# Designing an antibody Fv against a putative Fis-like DNA-binding protein

Target, a putative Fis-like DNA-binding protein from Pseudomonadota: MTNTPLNADSLSEATDKAVSEYLDLLGDHDATNLYRQVVDEVERPLLEVIMKHTRGNQSKAAMCLGMNRATLRSKLKRHGLL

Starting Fv, numbered sequentially along each chain: VH: QVQLQQSGAELVKPGASVKLSCTPSGFTSNDYIIQWVKQRPEQGLEWIGRILMSKGVSKYDPKFQGKATITADTSSNTAYLQLSSLTSEDTAVYYCASMDGLPVDLDLKSYWGQGTTVTVSS VL: DIEMTQSPSSLGVSVGEKVTMSCKSSQNLLLLLIKKQGLAWYQQKPGQSPKLLIYWASNRFSGVPDRFTGTGSGTDFTLTISSVKAEDLAVYYCQQLLKTPHTFGAGTKLELK

The predicted pose of the binder on its target:
Amino acid sequence: MTNTPLNADSLSEATDKAVSEYLDLLGDHDATNLYRQVVDEVERPLLEVIMKHTRGNQSKAAMCLGMNRATLRSKLKRHGLL
Amino acid sequence: QVQLQQSGAELVKPGASVKLSCTPSGFTSNDYIIQWVKQRPEQGLEWIGRILMSKGVSKYDPKFQGKATITADTSSNTAYLQLSSLTSEDTAVYYCASMDGLPVDLDLKSYWGQGTTVTVSS
Amino acid sequence: DIEMTQSPSSLGVSVGEKVTMSCKSSQNLLLLLIKKQGLAWYQQKPGQSPKLLIYWASNRFSGVPDRFTGTGSGTDFTLTISSVKAEDLAVYYCQQLLKTPHTFGAGTKLELK
């Protein structure tokens, strides 16, 4: 018997599975705010890991993420990481 | 108070069809799911399929495709289960059960009807 | 289809005893997007329709006494009755909500000695 962990698959496959299962649970209800819901689940841990990696240095974190510092600061504020 | 009222018992001959009804009341909208479940005498629960009442969209266990047809009438707020080409294997109690509380707050709610007994006699 | 295996098939206990029953799934039941275990428990008393007891593996439905506790995650789930009462005589079913068809286990019949 093989128990295949989701995290052993690609991030793309995990996202497909997560969203597909949720839509099936909804039973064809119209999903609302799904884009924000999915993006926030990925974005929050990404920001957390990079901020830890750069020891809180926002300039280095912005460089790692390929975004300007103002954009990063806005996202950190939205996730309550400031 | 949510209630699901199911239609009365059916005694039918092999080869016939039967249409069972389930009328929910006490919901504030028709944006909920009705599931249909089969229980043969002294046996477990078997999921047949579901319908989203607001859209009339159904989904089935593949083993009931061709046997079961699930529909809804939004004007009467009633779900239906039609069973075709009846055999002795179709003798069972059939339940409807609601599923609500999604996607808003994930506070899942489920209420069951009293069941409808279908007896297929030769 | 996701296979749901319940054990034991039946269980004899005395009033006041603690009861534990198992439900195992062939697949991980975690709904990743909402972070909930897609598992529900139902009670079916003799001659009655099933009633929801537990949803999301551990949440008691409205009106369910606190002697009923659901635990577990992934593929292994447990329903516990901390102090059995005579009215708890029933068959207990688990159901997975991860993907259609939303299959049930075969049930655990609770009998009082």
């Amino acid at each position: 018997m093989t128990n295949t962990p989701l995290n052993a698959d690609s991030l793309s496959e995990a996202t497909d599975k997560a969203v597909s299962e949720y839509l099936d649970l909804l039973g064809d209800h119209d999903a609302t705010n799904l884009y924000r819901q999915v993006v926030d689940e990925v974005e929050r841990p990404l920001l957390e890991v990079i901020m830890k990696h750069t020891r809180g240095n926002q300039s280095k974190a912005a460089m790692c993420l390929g975004m300007n510092r103002a954009t990063l600061r806005s996202k950190l504020k939205r996730h309550g990481l400031l | 108070q949510v209630q699901l009222q199911q239609s009365g018992a059916e005694l039918v001959k092999p080869g016939a069809s039967v249409k069972l009804s389930c009328t929910p009341s006490g919901f504030t909208s028709n944006d909920y799911i009705i599931q249909w479940v089969k229980q043969r005498p002294e046996q477990g629960l078997e999921w047949i399929g579901r319908i989203l009442m607001s859209k009339g969209v159904s989904k089935y266990d593949p083993k009931f495709q061709g046997k079961a047809t699930i529909t809804a009438d939004t004007s009467s707020n009633t779900a239906y289960l039609q069973l075709s080409s009846l055999t002795s294997e179709d003798t069972a109690v059939y339940y409807c059960a609601s599923m609500d509380g999604l996607p808003v707050d994930l506070d899942l709610k489920s209420y069951w009807g009293q069941g409808t007994t279908v007896t297929v006699s030769s | 289809d996701i296979e749901m295996t319940q054990s034991p098939s039946s269980l004899g206990v005395s009033v006041g005893e603690k009861v534990t029953m198992s439900c195992k799934s062939s697949q991980n039941l975690l709904l990743l997007l909402i972070k909930k275990q897609g598992l529900a428990w139902y009670q079916q008393k003799p001659g009655q329709s099933p009633k929801l007891l537990i949803y999301w593996a551990s949440n008691r439905f409205s009106g369910v006494p606190d002697r009923f506790t659901g635990t577990g995650s992934g593929t292994d789930f447990t329903l516990t009755i901390s102090s059995v009462k005579a009215e708890d005589l029933a068959v207990y079913y688990c159901q997975q909500l991860l993907k259609t068809p939303h299959t049930f286990g075969a049930g655990t019949k609770l009998e009082l000695k």

However plausible they look, all structures and binding effects here are computed, not measured.

## Design 1

Problem: VH R50 forms a salt bridge and hydrogen bond with target D24, VH L52 touches target D28 and H29, and VL I34 rests on target Y22. Is VH R50W/L52M with VL I34P a good or bad idea for binding?

Solution: A bad idea; predicted binding drops sharply. No reliable pose emerges, so contacts cannot identify the cause. The start remains the running best.

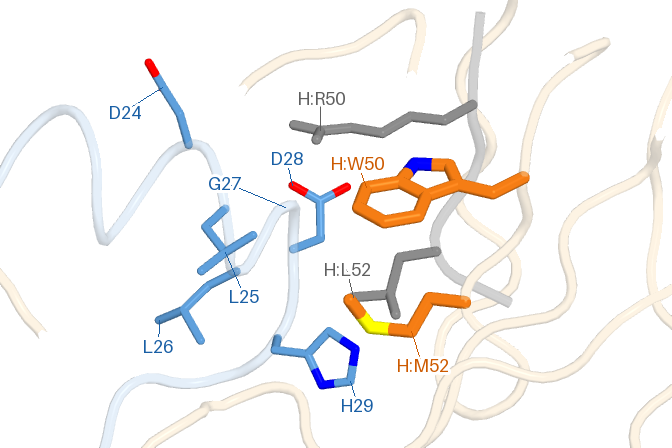
VH R50W/L52M beside target D24 through H29, with old side chains gray, new ones orange and target residues blue. The close-ups each come from a single predicted structure, whose polar contacts are dashed; some don't hold up in repeat predictions, and the text doesn't count them.

## Design 2

Problem: VL I34, in CDR-L1, leans on target Y22. With VL I34P alone, would you expect a stronger or weaker binder?

Solution: Far weaker, by prediction, again without a reliable pose. Proline restricts the backbone and removes its amide hydrogen, so it probably distorts this loop.

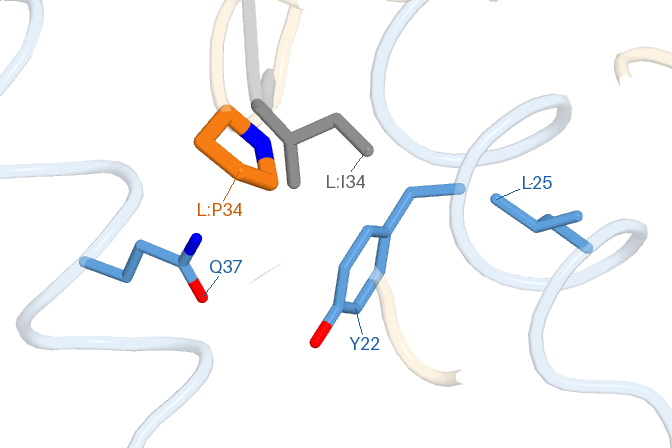
VL I34P near target Y22, L25 and Q37.

## Design 3

Problem: VH K55 bonds to the target's D28 backbone and pairs with its D30. VH L102 touches target L25, and VL T100 hydrogen-bonds to target D24. How does VH K55F/L102F with VL T100M compare with the running best?

Solution: It is predicted to bind worse. VH F102 covers target L25 and L26, but VH F55 only grazes target D28, and VL M100 meets target D24 without hydrogen bonds. Added hydrophobic contact apparently cannot repay the lost polar bonds.

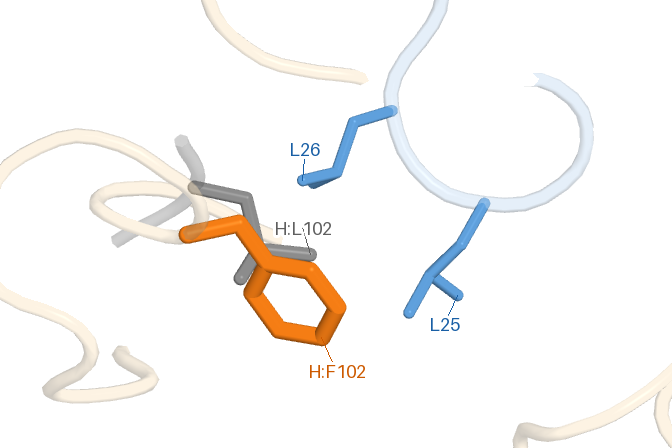
VH L102F near target L25 and L26.

## Design 4

Problem: VH Y32, in CDR-H1, only brushes target H29. In your view, is VH Y32R a gain or a loss for binding?

Solution: A predicted gain, and the new running best. The arginine makes no lasting target contact. However, VH I33 gains target G27, VH P103 gains target L25, and VH L102 moves from target L25 to H29, suggesting an indirect effect on the loops.

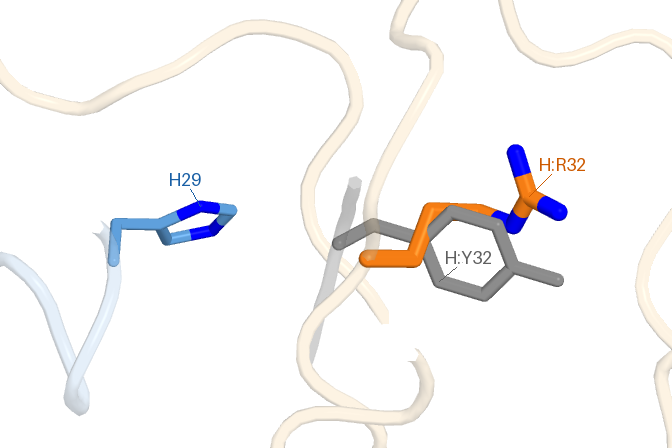
VH Y32R with target H29.

## Design 5

Problem: VH K55 holds target D28 and D30, while in CDR-L3, VL L98 touches target E21 and VL T100 bonds to target D24. Would VH K55R with VL L98N/T100N be a step forward or backward?

Solution: Backward; modelled binding worsens. VH R55 keeps the lysine's bonds, but VL N98 scarcely reaches the target and VL N100 loses the backbone hydrogen bond. The contacts gained in design 4 also vanish. A looser CDR-L3 may contribute.

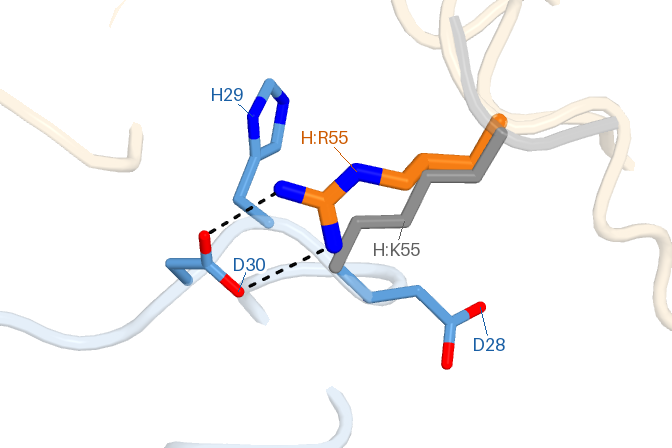
VH K55R beside target D28, H29 and D30.

## Design 6

Problem: VH D31 touches target H29, VH P103 lies on target L25 and L26, and VL N28 has no regular target partner. After VH D31E/P103S with VL N28R, is binding more or less avid?

Solution: Less avid, the prediction suggests. VH E31 adds a hydrogen bond to target H29, but VH S103 leaves the two leucines for that histidine, and VL T100 loses a bond to target D24. Serine may suit the hydrophobic patch less well than proline.

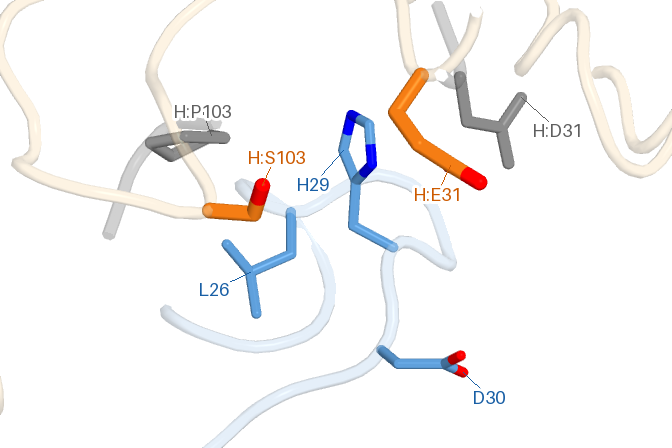
VH D31E/P103S near target L26, H29 and D30, with the old binder laid onto the new pose.

## Design 7

Problem: VH R32 lacks a lasting target contact, VH L52 touches target D28 and H29, and VH K55 bonds to target D28 and D30. VH R32T/L52F/K55R: good idea or bad?

Solution: Bad; predicted affinity falls. The pose shifts, VH F52 lands on target L26 and G27, and VH R55 makes neither of the lysine's bonds. Arginine keeps them in design 5, so the bulky phenylalanine or the loss of VH R32 is the likelier disturbance.

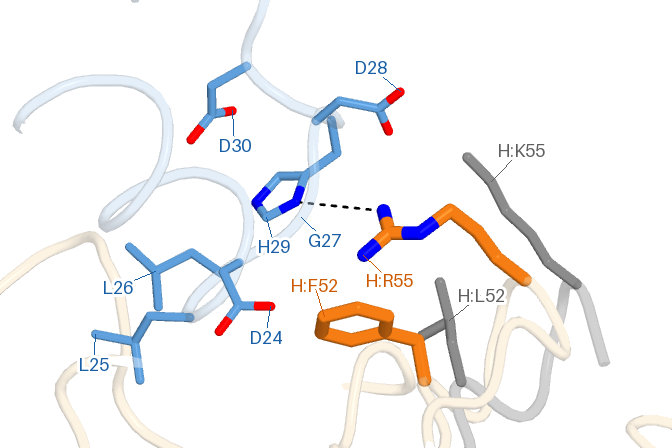
VH L52F/K55R beside target D24 through D30.

## Design 8

Problem: VH K59, in CDR-H2, forms a salt bridge with target D24. Would VH K59H give a stronger or weaker binder?

Solution: Neither; predicted binding is comparable, and the substitution is not kept. Histidine hydrogen-bonds to target D28 instead, seemingly an even trade.

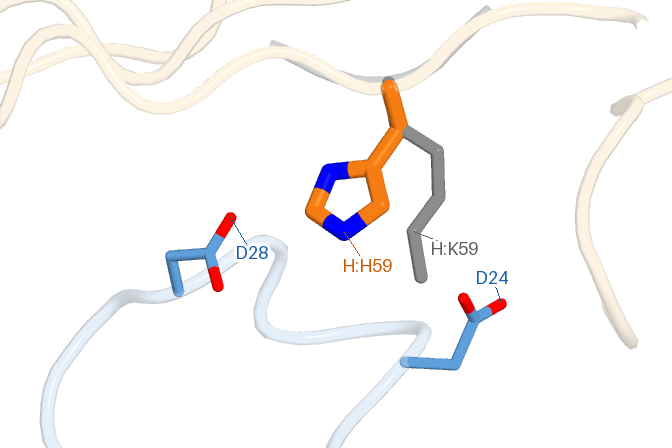
VH K59H with target D24 and D28.

## Design 9

Problem: VH L102, in CDR-H3, sits against target H29. Following VH L102I, how does binding compare with the running best?

Solution: It is predicted to be similar, so leucine stays. Isoleucine settles on target L25 as VH P103 lets go of it, which probably just redistributes the packing.

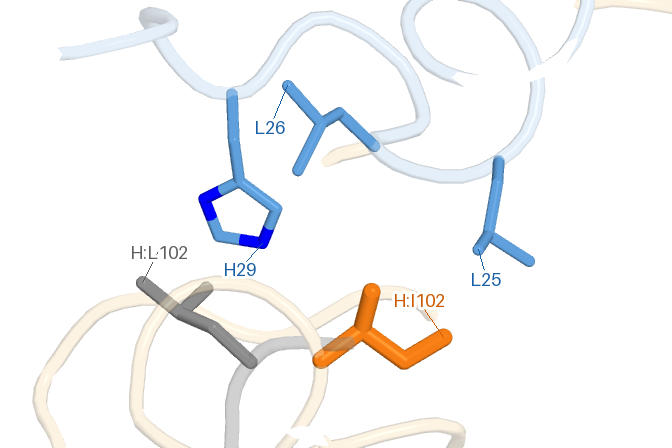
VH L102I near target L25, L26 and H29.

## Design 10

Problem: VH R50 and VL T100 both bond to target D24, and VH L52 touches target D28 and H29. Is VH R50Y/L52H with VL T100R a gain or a loss?

Solution: A computed gain; all three join VH Y32R in the running best. VH Y50 hydrogen-bonds to target D28, and VH H52 preserves the leucine's contacts. VL R100 keeps its own backbone bond to target D24, lies against that residue, and adds bonds to the target backbone at D24 and L25.

Elsewhere, the VL L32 backbone gains a bond to target E21. This network apparently outweighs losing the salt bridges from VH R50 and K59 to target D24, although this design alone cannot apportion credit.

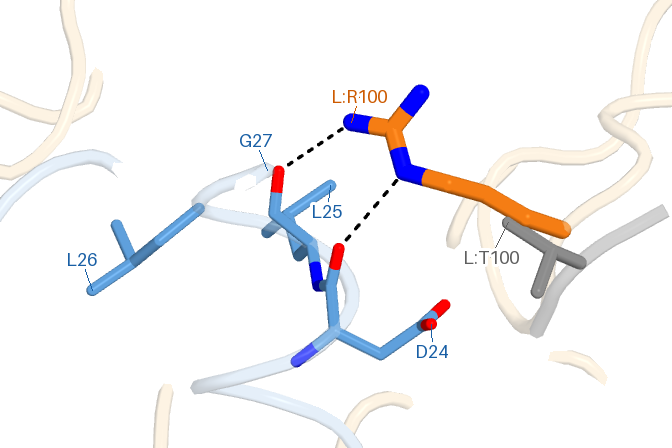
VL T100R beside target D24, L25, L26 and G27.

## Design 11

Problem: VL R100 bonds to the target backbone at D24 and L25. Would the reversion VL R100T be a step forward or backward?

Solution: A large step backward in predicted binding. Threonine now hardly reaches target D24, and VL L32 loses its bond to target E21. This isolates arginine's importance alongside VH Y50 and H52. Its long, positive side chain likely suits the carbonyls exposed at the end of the target helix.

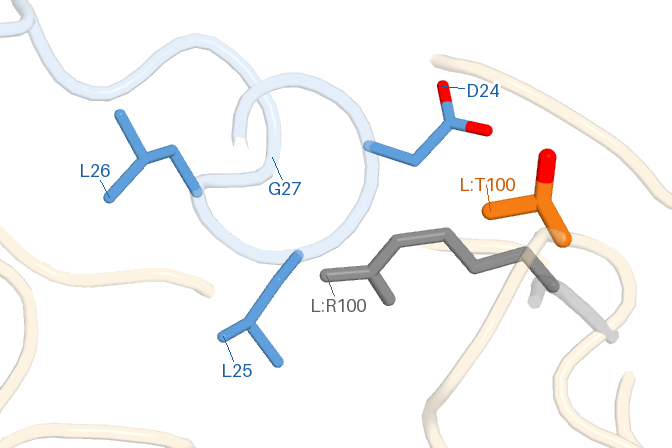
VL R100T beside target D24, L25, L26 and G27.

## Design 12

Problem: VH I33 touches target H29, VH K55 holds target D28 and D30, and VL K35 pairs with target E41 near the positive target R44. After VH I33V/K55R with VL K35E, is binding more or less avid?

Solution: Less avid, as modelled. Both VH positions keep their contacts. VL E35 pairs with target R44 but faces the negative target E41, while VL R100 loses its bonds to the target backbone. The charge reversal may unsettle how VL sits.

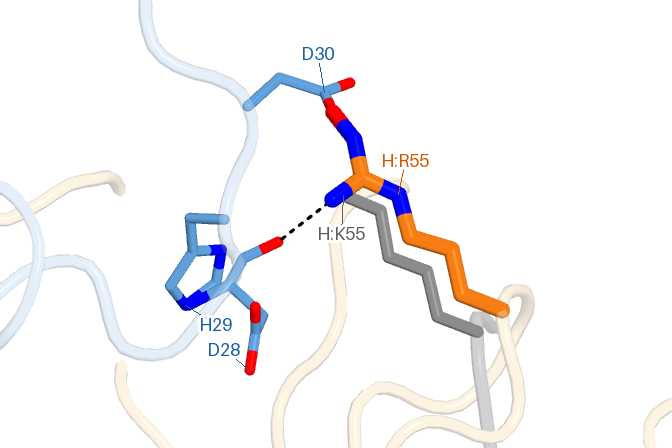
VH K55R near target D28, H29 and D30.

## Design 13

Problem: VH I33 touches target H29, VH Y50 bonds to target D28, and VL L98 rests on target E21. Is VH I33V/Y50F with VL L98S a good or bad idea?

Solution: A bad idea; predicted binding falls steeply. VH V33 keeps its contact, but VH F50, lacking the hydroxyl, trades the hydrogen bond for contact with target G27. The small VL S98 only skims target E21, and VL R100 loses two hydrogen bonds. These losses probably compound.

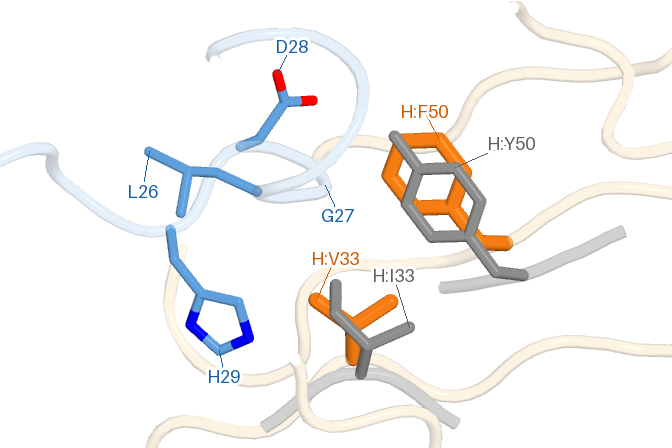
VH I33V/Y50F beside target L26, G27, D28 and H29.

## Design 14

Problem: VL L31, in CDR-L1, lies against target E21 and L25. With VL L31Y, would you call the binder stronger or weaker?

Solution: Weaker, by prediction. Tyrosine touches the same residues and VH gains some contacts, but VL L32 loses its bond to target E21 and VH L102 leaves target L25. The larger ring may displace its neighbours.

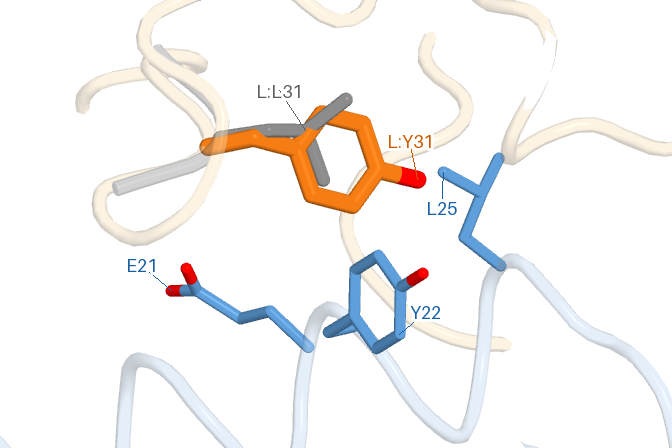
VL L31Y near target E21, Y22 and L25.

## Design 15

Problem: VH D31 now only grazes target H29, VL L33 nestles among target A18, Y22, Q37 and V38, and VL L98 touches target E21. How does VH D31E with VL L33I/L98E compare with the running best?

Solution: It is predicted to bind far worse, with no dependable pose to explain why. Isoleucine's branching may fit poorly between the target helices, and VL E98 may repel target E21, but neither is tested alone.

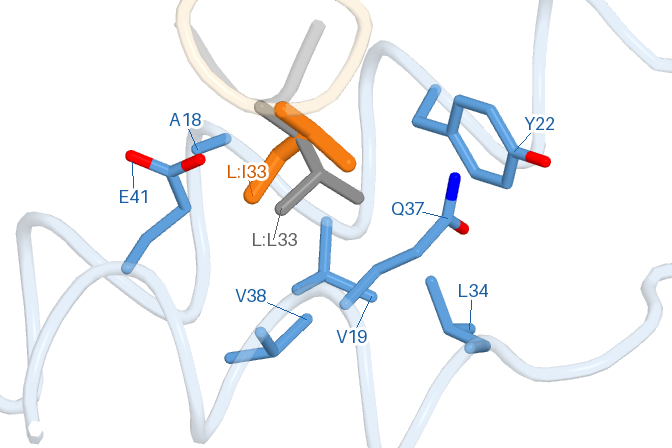
VL L33I among target A18, V19, Y22, L34, Q37, V38 and E41.

## Design 16

Problem: VH I33, in CDR-H1, rests on target H29. Would you judge VH I33L a gain or a loss?

Solution: Seemingly neither; predicted binding holds steady, and isoleucine stays. Leucine touches target G27 as well as H29, suggesting room for either shape.

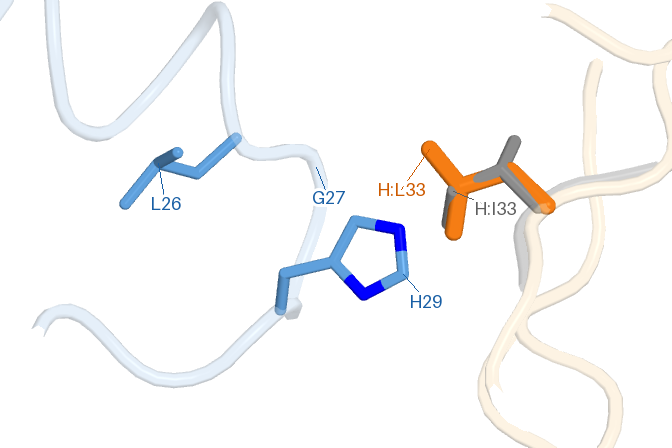
VH I33L near target L26, G27 and H29.

## What this target wants

The overall best is design 10, carrying VH Y32R/R50Y/L52H and VL T100R. It is predicted to bind far better than the start.

Final sequence: VH: QVQLQQSGAELVKPGASVKLSCTPSGFTSNDRIIQWVKQRPEQGLEWIGYIHMSKGVSKYDPKFQGKATITADTSSNTAYLQLSSLTSEDTAVYYCASMDGLPVDLDLKSYWGQGTTVTVSS VL: DIEMTQSPSSLGVSVGEKVTMSCKSSQNLLLLLIKKQGLAWYQQKPGQSPKLLIYWASNRFSGVPDRFTGTGSGTDFTLTISSVKAEDLAVYYCQQLLKRPHTFGAGTKLELK

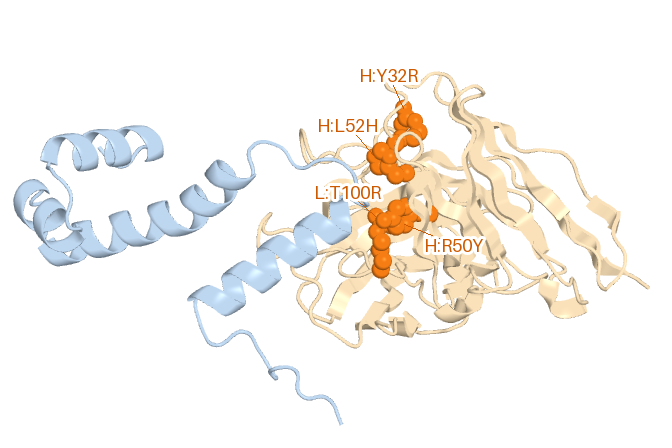
The final complex, with the target pale blue, the binder pale orange and side chains that differ from the start as orange spheres.

At the helix end around target D24 and L25, the predictions favor a long hydrogen-bond donor, VL R100. Along the target loop from D28 to D30, they favor polar partners: VH Y50 with its hydroxyl, VH H52 and the positive VH K55, though this evidence comes from combined substitutions. VH R32 appears to help indirectly.

Against the target helices, the favored design keeps aliphatic side chains at VL L31, L32, L33, I34 and L98, with VL K35 facing target E41. VL W56 and VH L102 and P103 cover target L25 and L26. VH I33L, K59H and L102I each look tolerated where tried, without predicted benefit.

The predictions argue directly against VL I34P, VL L31Y and, in the final setting, VL R100T. Less certainly, they discourage polar residues at VL 98, a negative charge at VL 35, and trading hydrogen bonds for hydrophobic bulk.